# Substitutions in a minibinder against an ATP-dependent zinc protease

The target was an ATP-dependent zinc protease from Alphaproteobacteria, or possibly one domain of it.

Target sequence: MKTGSRSGPTKPDVIGWREYVALPDLGIPVIKAKVDTGARTSALNSRIEAFFEKDNARWVRFIIPRSSSHHRDLVVEAEVLDQRLIKNTSGIPEERVIIRSGLVLGWHHWHIEISLADRTNMGFDIILGRTSLKGRRVVINPARSFLAGQPQLNGNPASKAPTTSF

Starting minibinder, 68 residues: ESKEFKLMKELVNKIDPDYEVKGKINSAYIVSKKNKDGYITAYVQVDEKEKSADVYTSDGQIIYLKKQ

Co-folded model of the target and the binder:
């Protein structure tokens, strides 16, 4: 089918209240996300294992527990971007480690900041907060799920692509 | 070559021996092969204990492999 040039208004893509996404800079091709406009900062369900120094920077090793979207615990190391006070579900500020990663949602390729939190959240590996969605040409249909399909990993302009560009 | 890397190569070769390793990001090996329309990239997550791998291709396939 020929897509041709279109002259009509360009509408934002519609996504569901939950979607599959990828975090390519972390080596994660698929996890399940809840879109949570009640949260400012995205949060990745994780258990911090250690901090270490690498290339004059602080790094964190953490575990993403297995879930319905991936059947293995995922060991991940990422550079610490920041530490911030973020209110937990009880409204109490906690110091949370922040990392940066690419995000693939459908054909969208963005960069987001993600807090690491030990969240026993049934069914979701990550919540996507407002800072991950603000300014993007998407709208959320709260009655629909998985509208964006599987994350499209090809063509990702991965700004933090690791040594894979050998 | 680590035991994990040799296992990864063995399992990936079962899919297609034309895949070449491009690197590793955390627990995922990044491999690619030339296709008539360009390149197909895959993320390969290896479990050395279970002698298995999950392969996520850029064209949306998920392939589960196990060494018997």

The site comprised target residues P24 to V30, running from a helix into a loop, a loop and strand from S69 to E77, and loop residues L153 and N154. All structures and outcomes described here come from computation rather than measurement.

## Variant 1

K24N in binder strand 1, with S52N and A53Q in strand 4, was predicted to bind far more weakly than the starting template. Binder S52 had hydrogen-bonded to target R72, while K24 and A53 only grazed the target. The variant could not be placed reliably, leaving the cause unresolved.

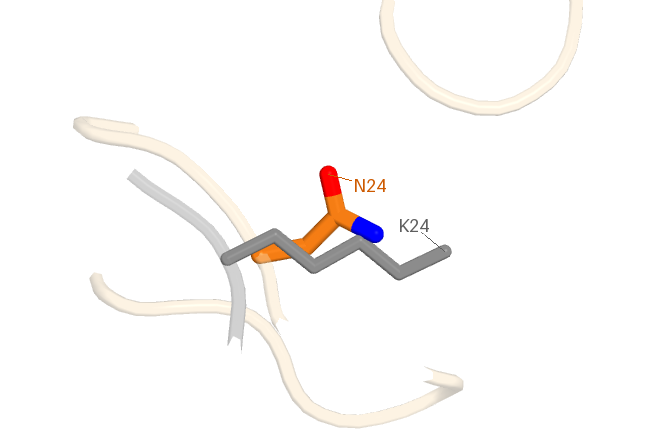
K24N overlaid on the template's pose, with no target residue near enough to draw (close-ups show old side chains gray, new ones orange and target residues blue). These views use one predicted model apiece and draw its polar contacts as dashes; the text follows the consensus of the predictions, so the two can differ.

## Variant 2

G23R (strand 1), Y43W (strand 3) and S58D (loop) left computed binding about unchanged, and the template was kept. Binder W43 covered target P24, G27, P29 and L153 as tyrosine had, and R23 made no lasting contact. In a shifted pose, binder positions 58 and 52 lost hydrogen bonds to target N154 and R72, perhaps offset by new contacts from binder Q45 to target G27 and P29.

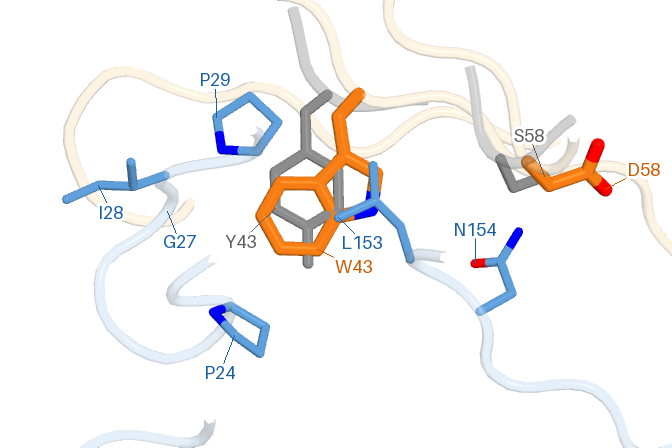
Y43W and S58D with target P24, G27, P29, L153 and N154.

## Variant 3

K22Y (strand 1), A28I (strand 2) and D54N (strand 4) were predicted to destabilize the complex greatly. Binder A28 had rested against target G27, and D54 had hydrogen-bonded to target H71 and formed a salt bridge with R72. Crowding by isoleucine or loss of the charge could be responsible, but no dependable pose emerged.

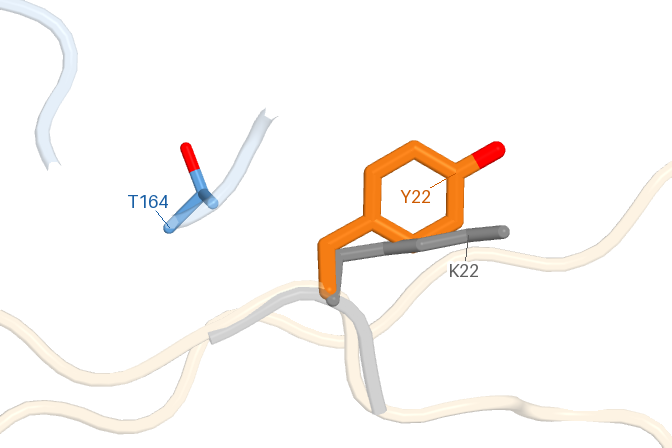
K22Y on the template's pose, near target T164.

## Variant 4

With I25K in strand 1 and T41I and Y43M in strand 3, computed binding fell sharply. Binder I25 and Y43 had both lain against the target surface around G27, whereas T41 only brushed target N154. The new pose was too uncertain to implicate any one substitution.

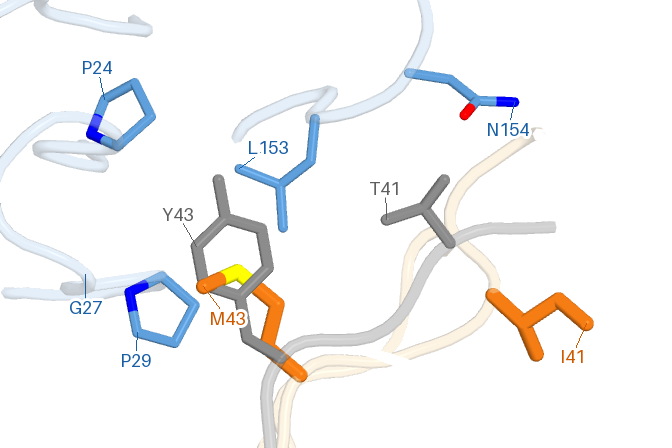
Y43M and T41I on the template's pose, with target P24, G27, P29, L153 and N154.

## Variant 5

S52E, in strand 4, was predicted to bind more tightly and became the template. A hydrogen bond to target R72 gave way to a salt bridge. Binder D47 and D54 already paired with this arginine, so the longer, negatively charged glutamate probably reinforced an acidic cluster around it.

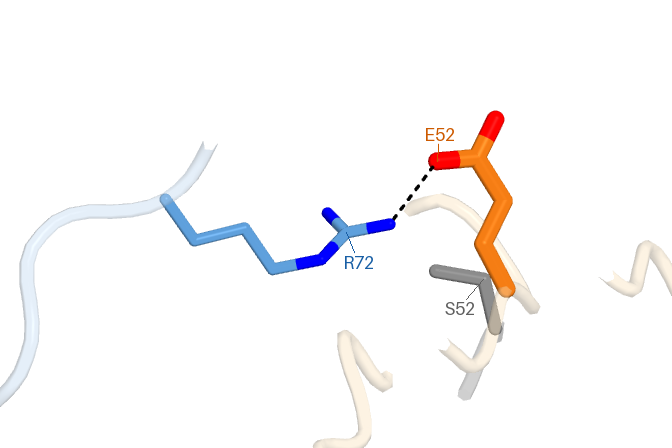
S52E with target R72.

## Variant 6

K24I (strand 1), D47Q (strand 3) and A53Q (strand 4) were expected to hurt binding severely. Of these positions, only binder D47 had held a substantial contact, a salt bridge to target R72 that neutral glutamine cannot form. No reliable pose supported that explanation, however, and A53Q had also been present in variant 1.

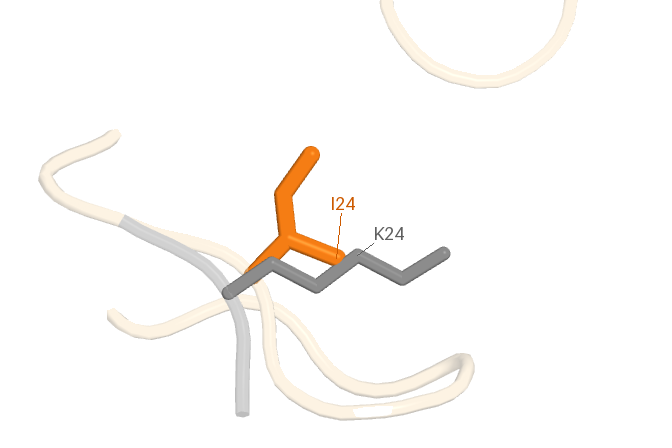
K24I on the template's pose, with no target residue within drawing range.

## Variant 7

Y43M, E52W and S58N gave what was expected to be a weaker binder. Binder M43 kept tyrosine's partners, but N58 in the loop only skimmed the target. W52 lay against target R72 without a complementary charge, and binder D47 lost its salt bridge too, suggesting a disrupted acidic cluster.

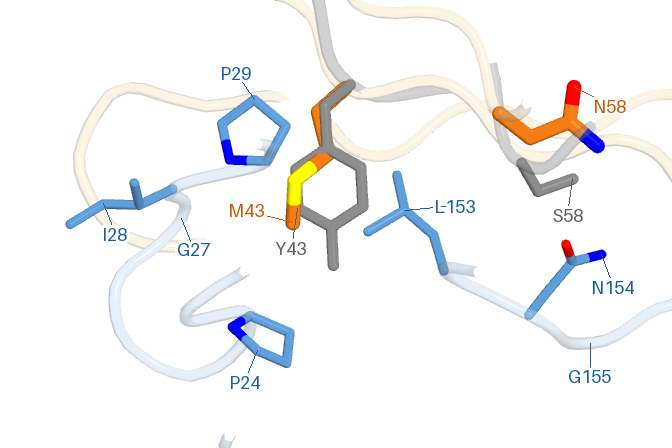
Y43M and S58N with target G27, P29, L153 and N154.

## Variant 8

I25V, S27G and E52S lowered computed binding steeply. The pose shifted, although binder V25 still met target L26 and G27. Binder loop position 27 lost its faint contact with target L74 and V75, and S52 returned to a hydrogen bond with target R72. Reversing variant 5 probably contributed, and glycine may have loosened the loop.

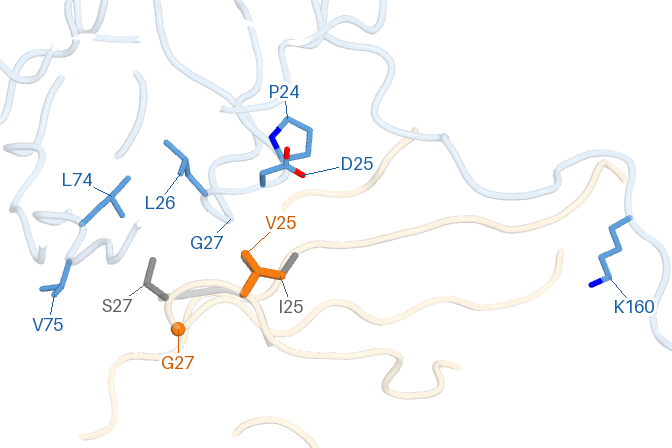
I25V and S27G with target L26, G27, L74 and V75.

## Variant 9

Much weaker binding was predicted for D47I, D54H and the strand 5 substitution G60T. Binder G60 had been marginal, near target Q150, but D47 and D54 had both paired with target R72. Removing those carboxylates was a plausible cause, though the variant's placement was uncertain.

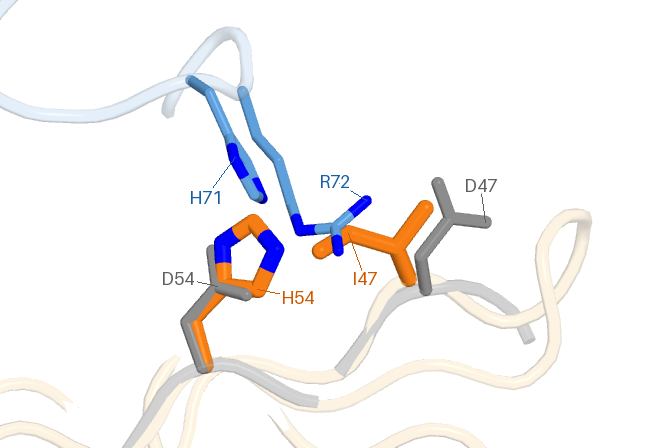
D54H and D47I on the template's pose, with target H71 and R72.

## Variant 10

N26D, in the loop after strand 1, was predicted to destabilize the complex severely. Binder N26 had hydrogen-bonded to the target backbone at L26 and E77 and leaned on V76, whereas the variant found no convincing pose. Aspartate has a similar shape but cannot donate side-chain hydrogen bonds, and its charge may have been repelled by target E77.

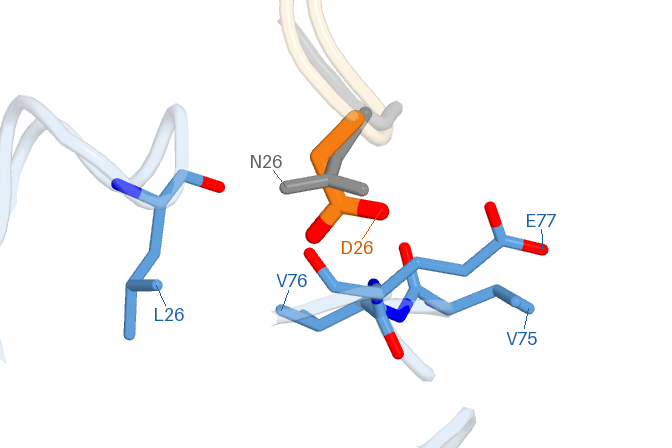
N26D on the template's pose, with target L26, V75, V76 and E77.

## Variant 11

I30W (strand 2), with D54Y and Y56M (strand 4), was expected to make a far weaker binder. Binder I30 had no persistent target contact, but D54 had engaged target H71 and R72, and the Y56 ring had covered target P29 and V30. Losing either the charge or the ring could have mattered; no trustworthy pose distinguished them.

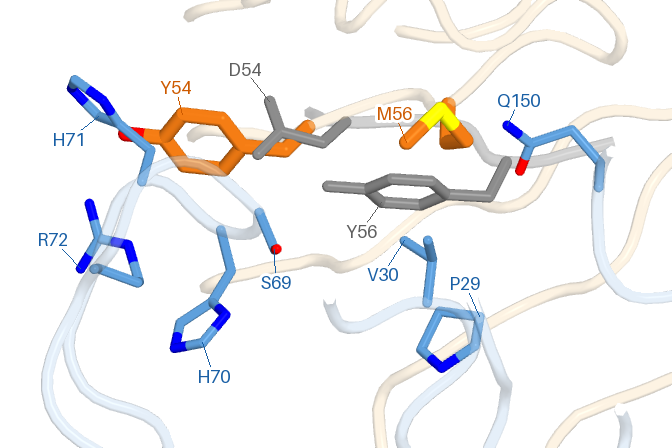
Y56M and D54Y with target P29, V30, H71 and R72.

## Variant 12

S32E in strand 2, with Y39K and T41I in strand 3, raised computed binding, and all three entered the template. Binder K39 formed a backbone hydrogen bond to target N154, and the larger I41 settled against that same residue, which threonine had scarcely reached. E32 stayed outside the interface. A closer fit to this target loop may explain the gain, but no substitution was isolated.

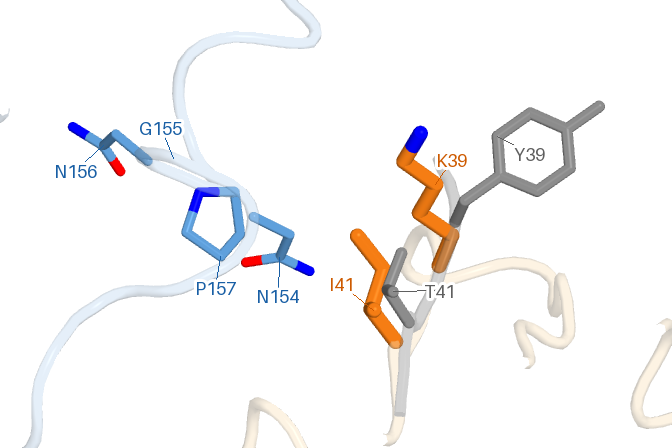
T41I and Y39K with target N154 to P157.

## Variant 13

E52K was predicted to bind more weakly. The salt bridge to target R72 vanished and lysine found no stable partner, consistent with repulsion between like charges. Binder K39 also lost its hydrogen bond to target N154.

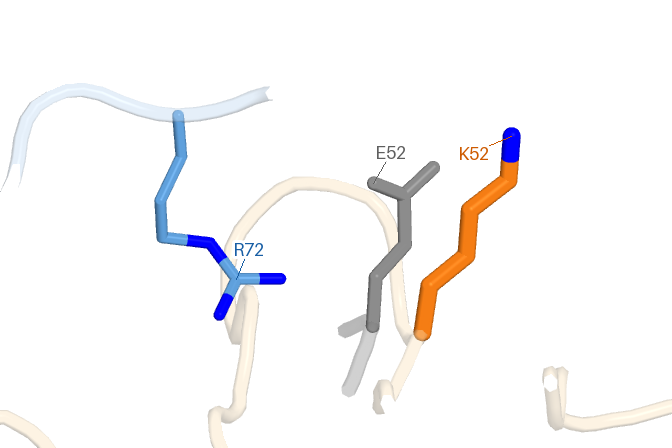
E52K with target R72.

## Variant 14

I41T, D54S and the strand 5 substitution Y64F drove computed binding far down. The pose shifted and all three positions disengaged: 41 from target N154, 54 from H71 and R72, and 64 from H71. Binder E52 also lost its salt bridge. Short, neutral serine probably could not replace aspartate, although its effect was not separated from the others.

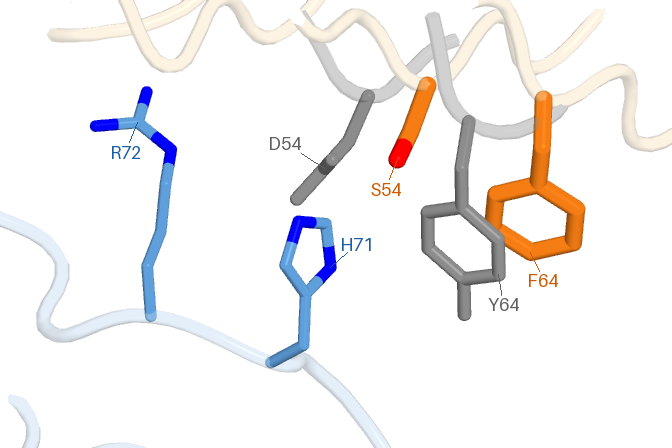
D54S and Y64F with target H71 and R72.

## Variant 15

Together, I25L, E52L and Y64F were expected to hurt binding greatly. Binder L25 kept its neighbours and added target D25, F64 still touched target H71, and L52 lay against target R72 without a salt bridge. Nonpolar contact apparently did not replace charge pairing, though these modest changes did not fully explain so large a loss.

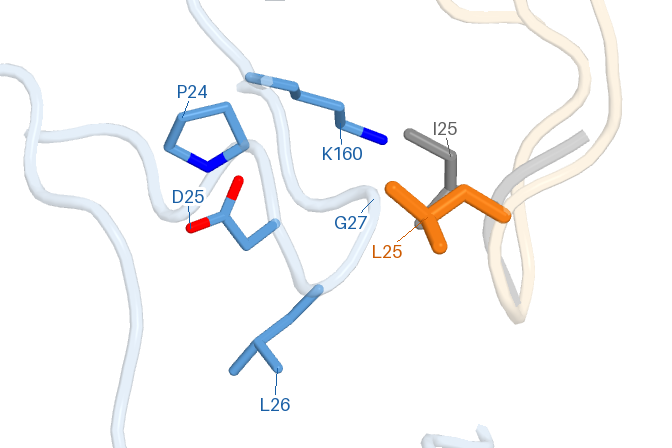
I25L with target D25, L26 and G27.

## Variant 16

Y43M alone reduced computed binding. Methionine met the same target residues, G27, P29 and L153, and binder Q45 gained contact with P29, so lost partners did not explain the result. A flat, rigid aromatic ring may fit this glycine and proline surface better than a flexible chain, consistent with tryptophan being tolerated in variant 2.

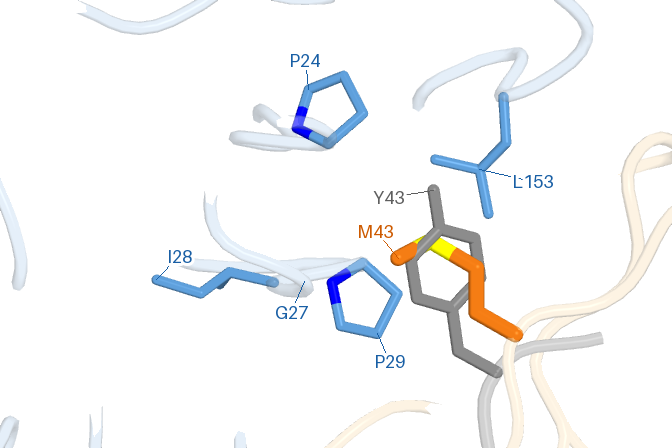
Y43M with target P24, G27, P29 and L153.

## Variant 17

Q45H, in strand 3, was predicted to bind about as tightly as the template and was not adopted. Where glutamine had made only glancing contact, histidine hydrogen-bonded to the target G27 backbone and rested on P29 and L74. Binder Y43 also reached target P24. Why these additions brought no clear gain was not evident.

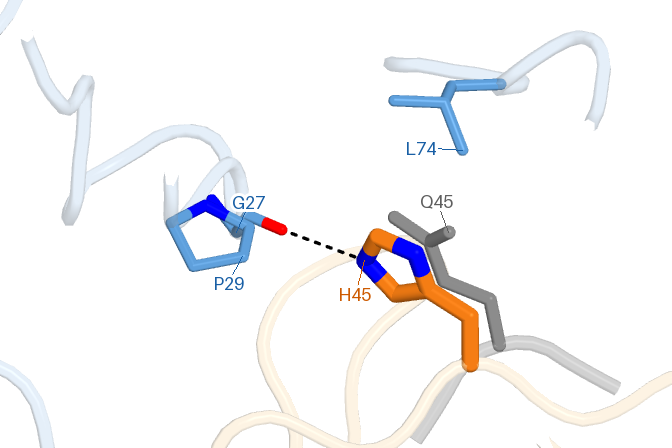
Q45H with target G27, P29 and L74.

## Variant 18

I25K, S27A and Q45H were predicted to stabilize the complex, and this variant became the template. Binder K25 exchanged isoleucine's nonpolar contacts for a backbone-to-backbone hydrogen bond with target G27. Binder A27 made another with target L26 and touched L74, replacing serine's bond to the target V75 backbone. H45 again bonded to target G27.

Nearby, binder N26 moved a hydrogen bond from target L26 to D25 and Y43 reached target P24, while S58 lost its bond to target N154. Since Q45H alone was neutral, the gain probably needed one or both of the other substitutions, perhaps through better backbone pairing.

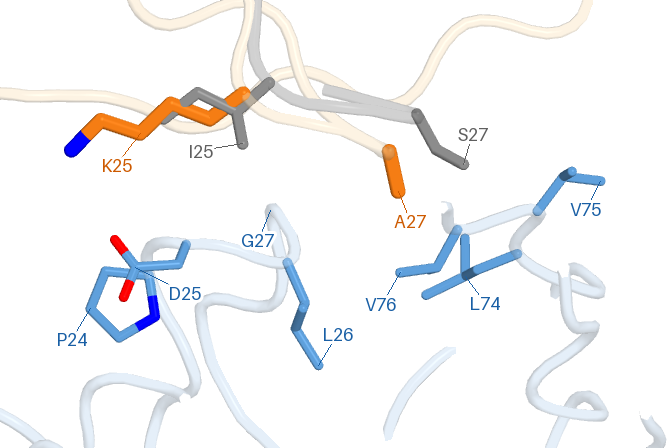
I25K and S27A with target D25, L26, G27, L74 and V75.

## Variant 19

For A27N, I30V and Y43W, computed binding dropped heavily, and no pose was well defined. Binder A27 had sat against target L26 and L74, where a larger, polar asparagine may not fit. I30 lay outside the interface and Y43W had been tolerated in variant 2, but neither substitution could be excluded as a cause.

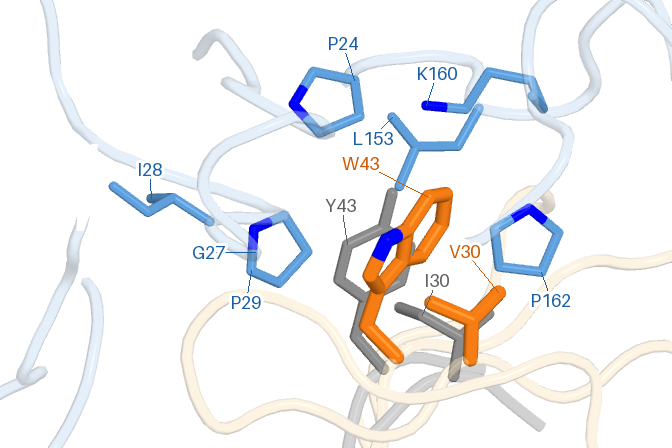
Y43W and I30V with target P24, G27, P29 and L153.

## Final design and what the predictions favor

Variant 18 was the best design, with a confidently modelled interface and far tighter predicted binding than the start. It carried I25K, S27A, S32E, Y39K, T41I, Q45H and S52E.

Final sequence: ESKEFKLMKELVNKIDPDYEVKGKKNAAYIVEKKNKDGKIIAYVHVDEKEKEADVYTSDGQIIYLKKQ

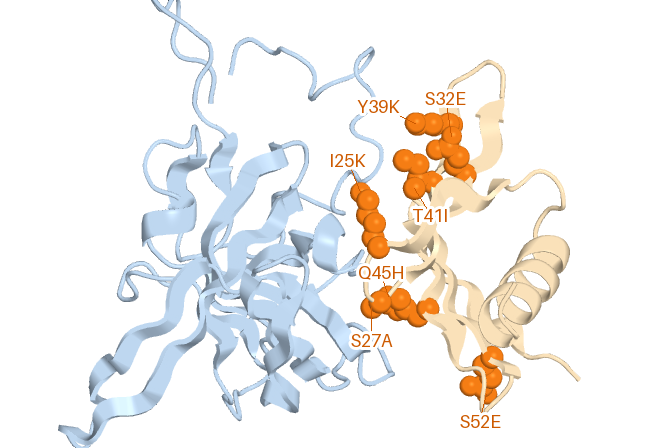
The final complex, with the target pale blue, the binder pale orange and changed side chains as orange spheres.

The predictions favor acidic side chains at binder positions 47, 52 and 54 around target R72, although only position 52 was tested alone. They also favor asparagine at binder position 26 to hydrogen-bond with the target backbone, and an aromatic ring at 43 over target G27, P29 and L153.

With less direct support, they favor backbone pairing through binder K25 and a small A27, a small residue at 28, isoleucine at 41 against target N154, and tyrosines at 56 and 64 against target P29/V30 and H71, respectively. They disfavor neutralizing or reversing charges in the acidic cluster, aspartate at binder position 26, and methionine at 43.